# Shaping a helical minibinder against a Haematobacter alpha/beta hydrolase

The surface covered by the binder is one face of a target helix, flanked by loops and a short neighbouring helical stretch. The target is an alpha/beta hydrolase from Haematobacter, and the binder is a 79-residue protein with four helices. All structures and binding outcomes here are computed; none comes from an experiment.

Target sequence: MVKMLIVPGLGGAPAPHWQHWLASTVPGALLVEQMDWHRPCPRQWEVELAGILLQHPGAVLVGHGLGASLIARVVASWPQIRVGGALLVAPRGLESFAPPKLPLNVPAVLVASRNDSSLPWLNARRLAEIWQADMLDLGHAGGIDSDSGYGPWPLARHLAQQLVMDGGGRRTLP

Starting binder: MSSAAASLASLDAIVRFLLKALKRQRRLRRRSGGRIDDSDVEDILEAVLEEVREEGPRPVTDEELREFDEEMEFVRRGE

Modelled complex:
């Protein structure tokens, strides 16, 4: 049973990216590779991700960059699709594809870096407030990607597995 | 685009909506040499939502579920 869906950003999550490592070390994790980068059309990706969620009800979603924003948009747009929780790392936007300005209504953790040039810290705090997500301050972690040294990343695995365990026992929607 | 969530009250309706949207996206991609843009998808989503609403409430059929599974295979292959 798939319990974790891993959604990369632009360029995908090739080794040694932490999402690649996460997919290889967590039983029941699926890396969503067909959403990477070759033909950037975020609206198409939203439709495709929604379909994937229907095939894996209650899964915890783990996104990086544009993949994190994609998760947020899909979760906000289809609240009837059951999602266990979301770990949203360094969410990004494109000019025509912004993170949603709505509560997500699922357990969510936004992970952000103080020196991410693509997500200023104050913007990250604002997103966490709007999404009603817990925020994790990673300090100076760049873009939280391969280039900033994020390969094997036990903290991310721990947080994602906490969401999986909590999703099994505490998912009450209003 | 307004809220698709507000207009789709059941999972059966969501499956019907996504099936129609996925099929039209793929068909358009093939006509366009593998490229579509966000406005193309917005147009598809608006048309599909109206179609699902005009049909009214009903269960997804076995054929639609088979078609949904087939479309998701195309998604997995990047097609």
């Amino acid at each position: 049973m798939v319990k974790m869906l891993i959604v990369p950003g632009l360029g995908g999550a090739p080794a040694p990216h932490w999402q690649h490592w996460l997919a290889s070390t967590v039983p029941g994790a699926l890396l969503v590779e067909q959403m990477d980068w070759h033909r950037p059309c975020p609206r198409q990706w939203e439709v495709e991700l929604a379909g994937i969620l229907l095939q894996h009800p209650g899964a915890v979603l783990v996104g990086h960059g544009l993949g994190a924003s994609l998760i947020a948009r899909v979760v906000a747009s289809w609240p009837q699709i059951r999602v266990g929780g979301a770990l949203l790392v360094a969410p990004r936007g494109l000019e025509s594809f912004a993170p949603p300005k709505l509560p997500l209504n699922v357990p969510a953790v936004l992970v952000a870096s103080r020196n991410d040039s693509s997500l200023p810290w104050l913007n990250a705090r604002r997103l966490a407030e709007i999404w009603q997500a817990d925020m994790l301050d990673l300090g100076h972690a760049g873009g939280i990607d391969s280039d900033s040294g994020y390969g094997p990343w036990p903290l991310a695995r721990h947080l994602a597995q906490q969401l999986v365990m909590d999703g099994g026992g505490r998912r009450t929607l209003p | 685009m307004s809220s698709a969530a507000a207009s789709l009250a059941s999972l059966d309706a969501i499956v019907r909506f996504l099936l129609k949207a996925l099929k039209r996206q793929r068909r358009l991609r093939r006509r366009s040499g593998g490229r579509i843009d966000d406005s193309d998808v917005e147009d598809i989503l608006e048309a599909v939502l109206e179609e699902v609403r005009e049909e009214g409430p009903r269960p997804v059929t076995d054929e639609e579920l088979r078609e949904f599974d087939e479309e998701m295979e195309f998604v997995r292959r990047g097609e």

On the target, the patch runs from polar Arg43, Gln44 and Glu48, across Val47, Gly51 and Leu54, to Trp78 and Gln80. Each variant mutates the binder and is compared with the reference, the best design so far, which is initially the starting sequence.

## Helices 1 and 4 of the binder

Is predicted binding tighter or looser after A5H? Neither, really, so the reference stands. Ala5, in helix 1, rests against the target's Trp78 and makes a backbone hydrogen bond to Gln80. Histidine keeps Trp78 and reaches Ser77, but the hydrogen bond goes, in what looks like an even trade.

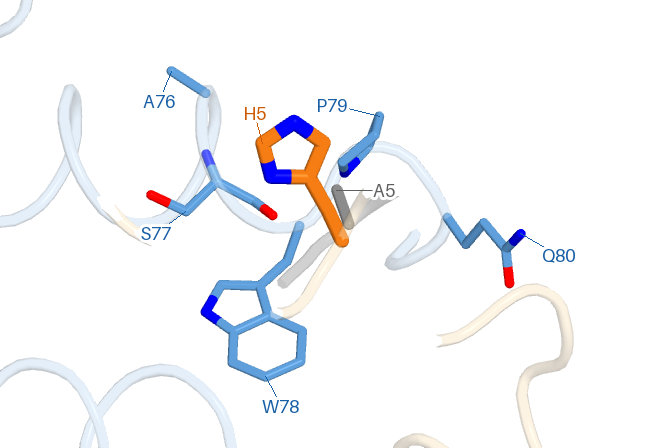
A5H beside the target's Ser77, Trp78 and Gln80, with the old side chain gray, the new one orange and target residues blue. In every panel, a dashed line is a polar contact in that particular model; the text follows the consensus of the predictions, so the two can differ.

Would you class F68L as enhancing, reducing or neutral for predicted affinity? Strongly reducing. Phe68, in helix 4, lies over the target's Gly51 and Leu54, whereas leucine reaches only Leu54. Glycine has no side chain and leaves a shallow hollow on a helix, which a broad ring probably covers better.

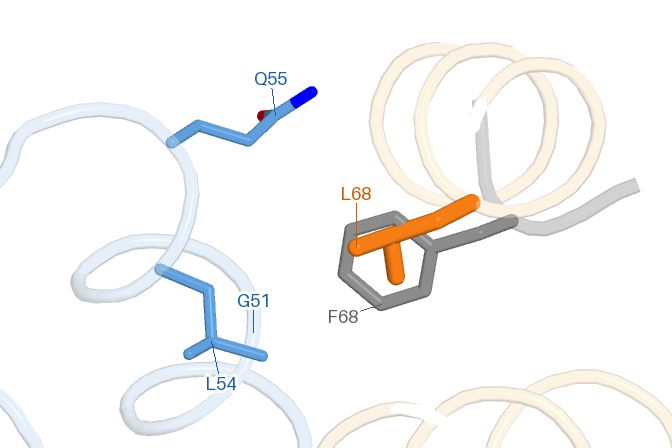
F68L with the target's Gly51, Leu54 and Gln55.

Does V75F retain less predicted affinity than the reference? Yes, far less. Val75, also in helix 4, sits against the target's Glu48. Phenylalanine adds contacts with Gln34, Met35 and Ile52, while the binder's Arg29 loses its hydrogen bond to the target's Gln44. The ring touches more, but its bulk may disturb how the binder sits.

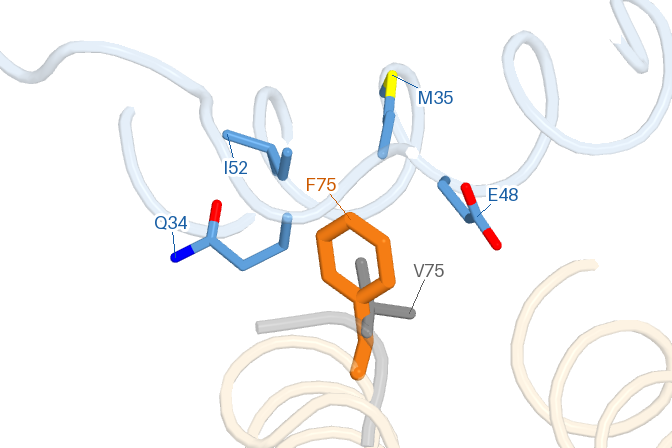
V75F among the target's Gln34, Met35, Glu48 and Ile52.

## Helix 2 and the N-terminal segment

Is Q25R+D69A expected to increase affinity? No; a decrease is expected. Gln25, in helix 2, lies against the target's Gln44 and Val47. Arginine gives up Val47, hydrogen-bonds to Gln44 and forms a salt bridge with Glu48, but the binder's Arg29 loses those same two bonds. The new arginine seems merely to displace its neighbour. Position 69 only grazes the target's Gln55 either way, though its share of the decrease is unknown.

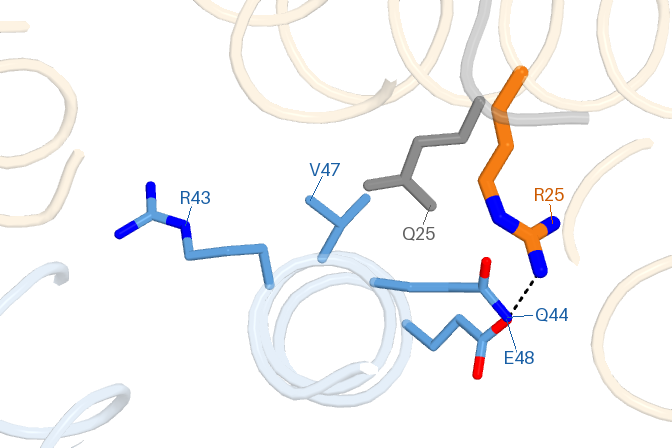
Q25R with the target's Gln44, Val47 and Glu48.

Does A4I+L8V strengthen binding in the model? Yes, it does, and this variant becomes the reference. Position 4, in helix 1, has no lasting target contact before or after, and position 8, in the following loop, loses its backbone hydrogen bond to the target's Gln80. The binder's Gln25 gains a hydrogen bond to the target's Glu48. These contacts offer no clear explanation, and neither mutation can take the credit alone.

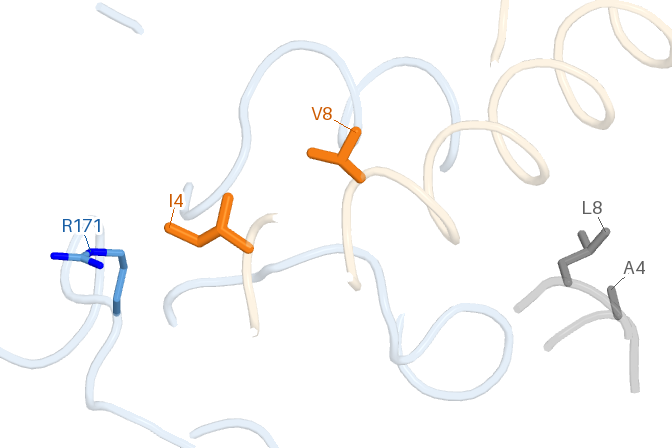
A4I+L8V, with the old binder laid onto the new pose and the target's Arg171 drawn.

Should we expect tighter or looser binding after I14R? Much looser. Both isoleucine and arginine at this helix 2 position touch the target's Trp78 and Gln80, although the binder's Arg29 loses its hydrogen bond to Gln44. The likely problem is that a long, charged chain replaces a compact hydrophobic one against the tryptophan ring.

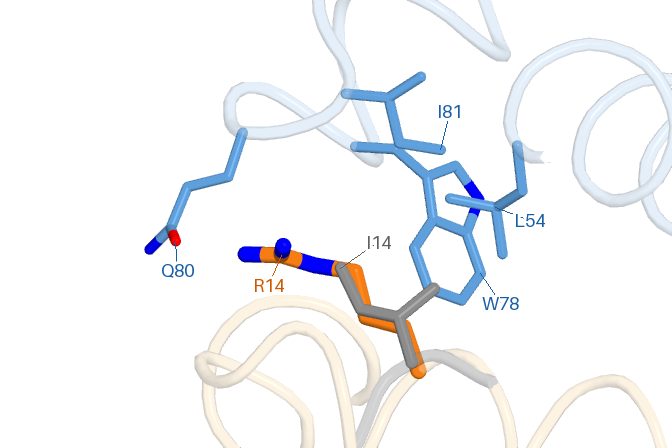
I14R with the target's Trp78, Gln80 and Ile81.

Where does L22V+Q25H fall: enhancing, reducing or neutral? It is predicted to reduce affinity sharply. Leu22 presses on the target's Val47 and Glu48, but valine only skims Gln44 and Val47. His25 keeps Gln44 while losing Val47 and the hydrogen bond to Glu48, and the binder's Arg29 loses its bonds to Gln44 and Glu48. Helix 2 appears to loosen its hold, though this pair cannot tell us which mutation is responsible.

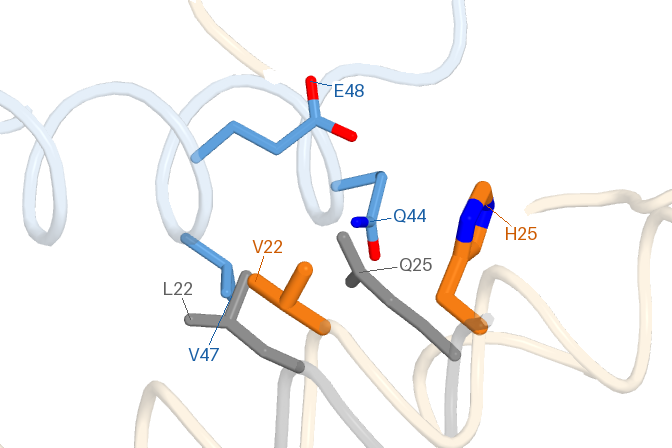
L22V+Q25H facing the target's Gln44, Val47 and Glu48.

## Around the target's Arg43, Gln44 and Val47

Is V41A predicted to hold less affinity than the reference? No, it holds more, and it is carried forward. Val41, in helix 3, touches the target's Arg43 and Gln44; alanine touches only Arg43. The binder's Leu18, Arg29 and Asp38 gain packing against the target's Val47, Gln44 and Cys41, respectively, although Gln25 and Arg29 lose their polar bonds to the target. A small, helix-favoring residue may let its neighbours settle closer.

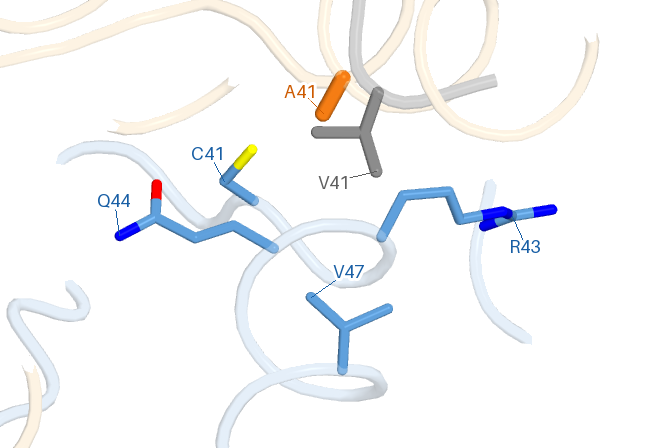
V41A with the target's Cys41, Arg43, Gln44 and Val47.

Do we expect L22V alone to increase affinity? No; a large decrease is expected. Valine keeps the target's Val47 but no longer reaches Glu48, and the binder's Arg29 comes away from Gln44. With the mutation now isolated, leucine's extra reach looks important in the middle of helix 2. Valine, branched close to the backbone, also suits helices less well.

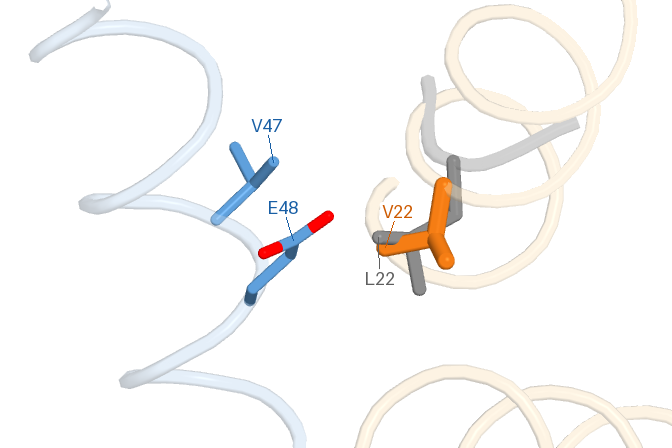
L22V opposite the target's Val47 and Glu48.

Does A41Y strengthen modelled binding? No, it weakens it. Tyrosine exchanges alanine's contact with the target's Arg43 for packing on Cys41 and Gln44, plus a hydrogen bond to Gln44. Meanwhile, the binder's Gln25 loses Gln44. As with the valine, a larger side chain here seems to get in its neighbours' way.

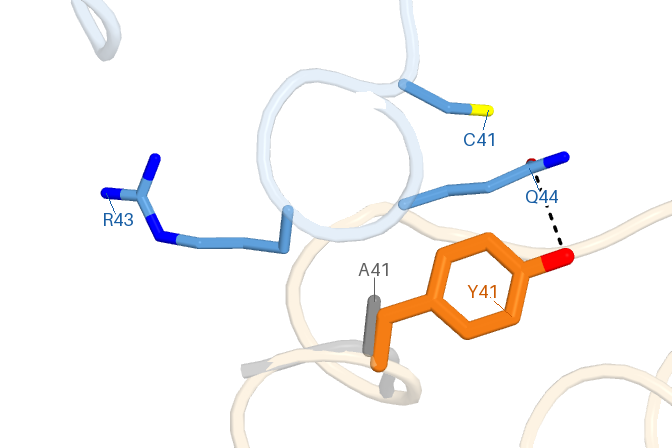
A41Y beside the target's Cys41, Arg43 and Gln44.

## The edge at the target's Trp78 and Gln80

Tighter or looser predicted binding after V8L? About the same, so Val8 stays. Valine only brushes the target's Gln80, and restoring leucine restores the backbone hydrogen bond to it. That bond seems to count for little, and the earlier gain does not appear to depend on keeping valine.

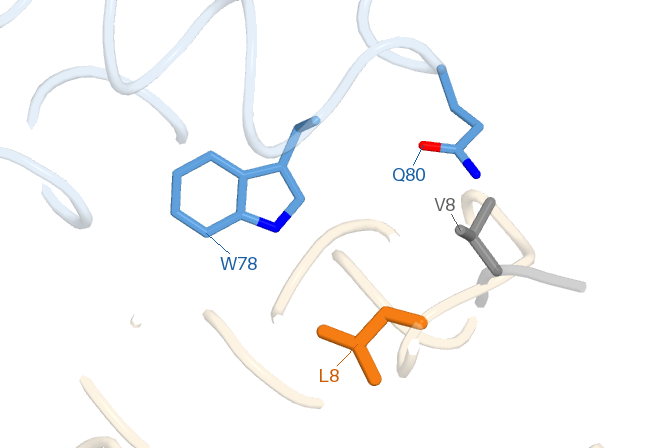
V8L near the target's Trp78 and Gln80.

How would you categorise the predicted effect of I4V+D37S on affinity? Neutral, and the reference is unchanged. Val4 rests on the target's Trp78, where Ile4 had no consistent contact. Position 37, in the loop before helix 3, just grazes the target's Cys41 as either aspartate or serine. Both sites look tolerant, unless the two effects cancel.

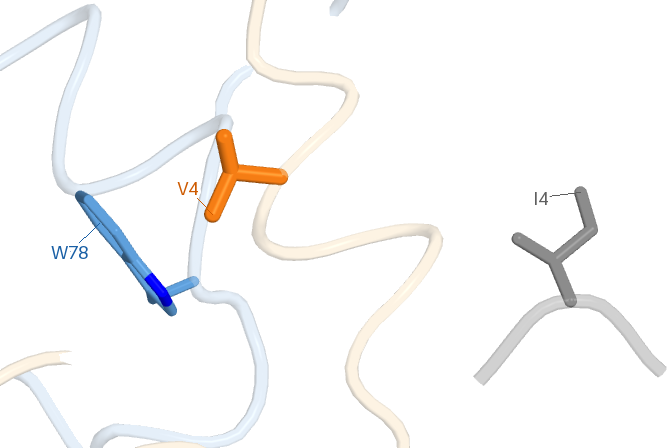
I4V by the target's Trp78, with the old binder laid onto the new pose.

## Helices 2 and 3 along the target helix

Does A41P retain less computed affinity than the reference? Yes, much less. Proline touches the target's Arg43 just as alanine does, but the binder's Asp38 loses its packing on the target's Cys41 and Pro42 and its hydrogen bond to the Arg43 backbone. Proline lacks the amide hydrogen that helical bonding needs, so it probably distorts the turn that positions Asp38.

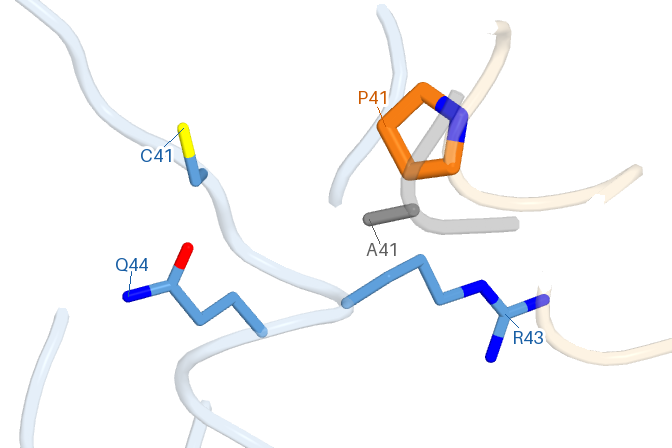
A41P with the target's Cys41, Arg43 and Gln44.

Is Q25H, on its own, expected to raise affinity? No; a steep fall is expected. Histidine touches the target's Gln44 as glutamine does, but the binder's Arg29 loses Gln44 and its Ala41 loses Arg43. A stiff ring may fit this crowded spot poorly. Each half of L22V+Q25H is therefore costly by itself in the model.

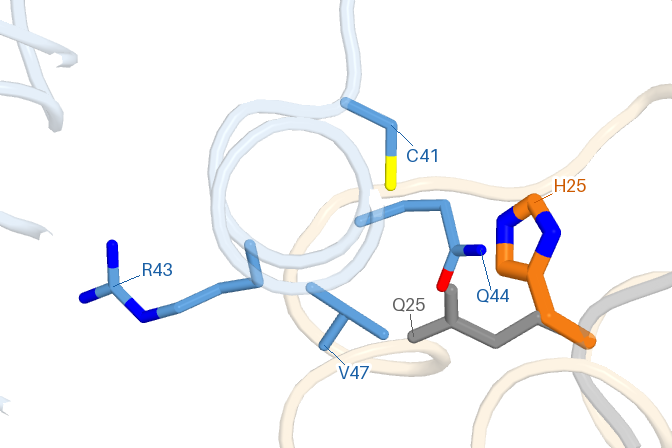
Q25H with the target's Arg43, Gln44 and Val47.

Does V15H strengthen predicted binding? Yes, and it becomes the new reference. Val15, early in helix 2, scarcely reaches the target's Leu54, while histidine packs against it, with no other contact changing. The longer side chain plausibly closes a gap, laying its ring on leucine while its polar nitrogens can face water.

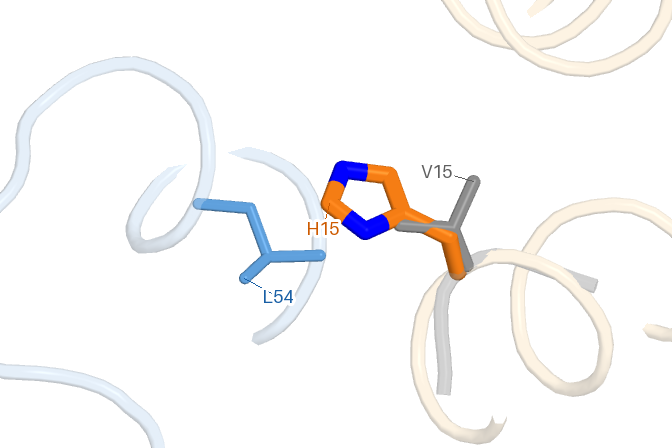
V15H against the target's Leu54.

Is binding modelled as tighter or looser after E42D+L45A? Looser. Both positions are in helix 3. Asp42 keeps glutamate's contact with the target's Arg43 and adds a salt bridge, but the binder's Asp38 loses its own bridge to that arginine. Leu45 covers the target's Arg43 and Val47, and alanine holds neither. Lost hydrophobic packing is the likelier cause, although the mutations are not separated.

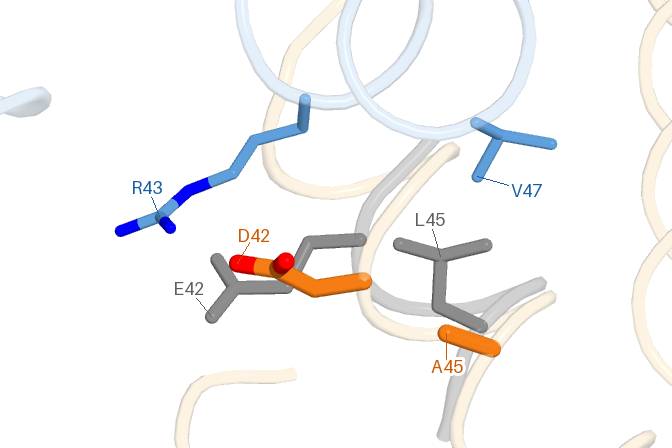
E42D+L45A with the target's Arg43 and Val47.

Is Q25M enhancing, reducing or neutral for predicted affinity? Neutral, so Gln25 stays. Methionine lies against the target's Gln44 as glutamine does. The binder's Arg29 loses Gln44, as it does with histidine, so that loss alone cannot explain the histidine result. Position 25 seems to need a flexible, uncharged chain more than it needs an amide.

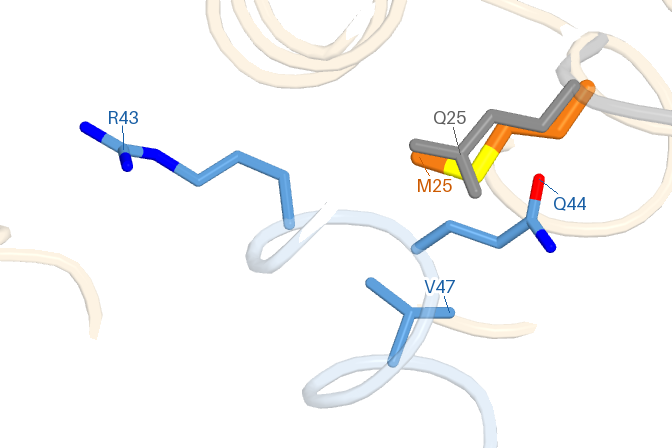
Q25M with the target's Arg43, Gln44 and Val47.

## What this target wants

The best design overall carries A4I+L8V+V15H+V41A. It is predicted to bind far better than the starting design, and its interface is modelled with confidence.

Final binder: MSSIAASVASLDAIHRFLLKALKRQRRLRRRSGGRIDDSDAEDILEAVLEEVREEGPRPVTDEELREFDEEMEFVRRGE

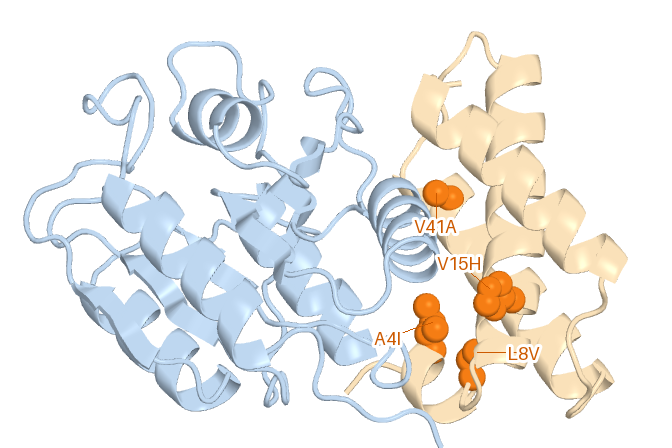
The whole final complex, with the target pale blue, the binder pale orange and side chains that differ from the start as orange spheres.

The predictions favor well-fitted hydrophobic packing along the target helix. The binder's Leu22 covers the target's Val47 and Glu48, and Phe68 spans Gly51 and Leu54; both fare badly when shortened. Ile14 suits Trp78 far better than arginine does, and His15 reaches Leu54 better than valine. Leu45 probably matters too. The binder's Leu18 and Met72 also lie on the target helix, but are never varied.

At the target's polar end, the predictions favor alanine at binder position 41, with the nearby Asp38 holding the target's Arg43, and glutamine or methionine at position 25 against Gln44. Positions 4, 5 and 8 appear more forgiving.

The predictions argue against rings at binder positions 25, 41 and 75, proline at 41, and new charged residues that take over a neighbour's partner. On this surface, a side chain that fits without displacing others tends to do better than one that simply touches more.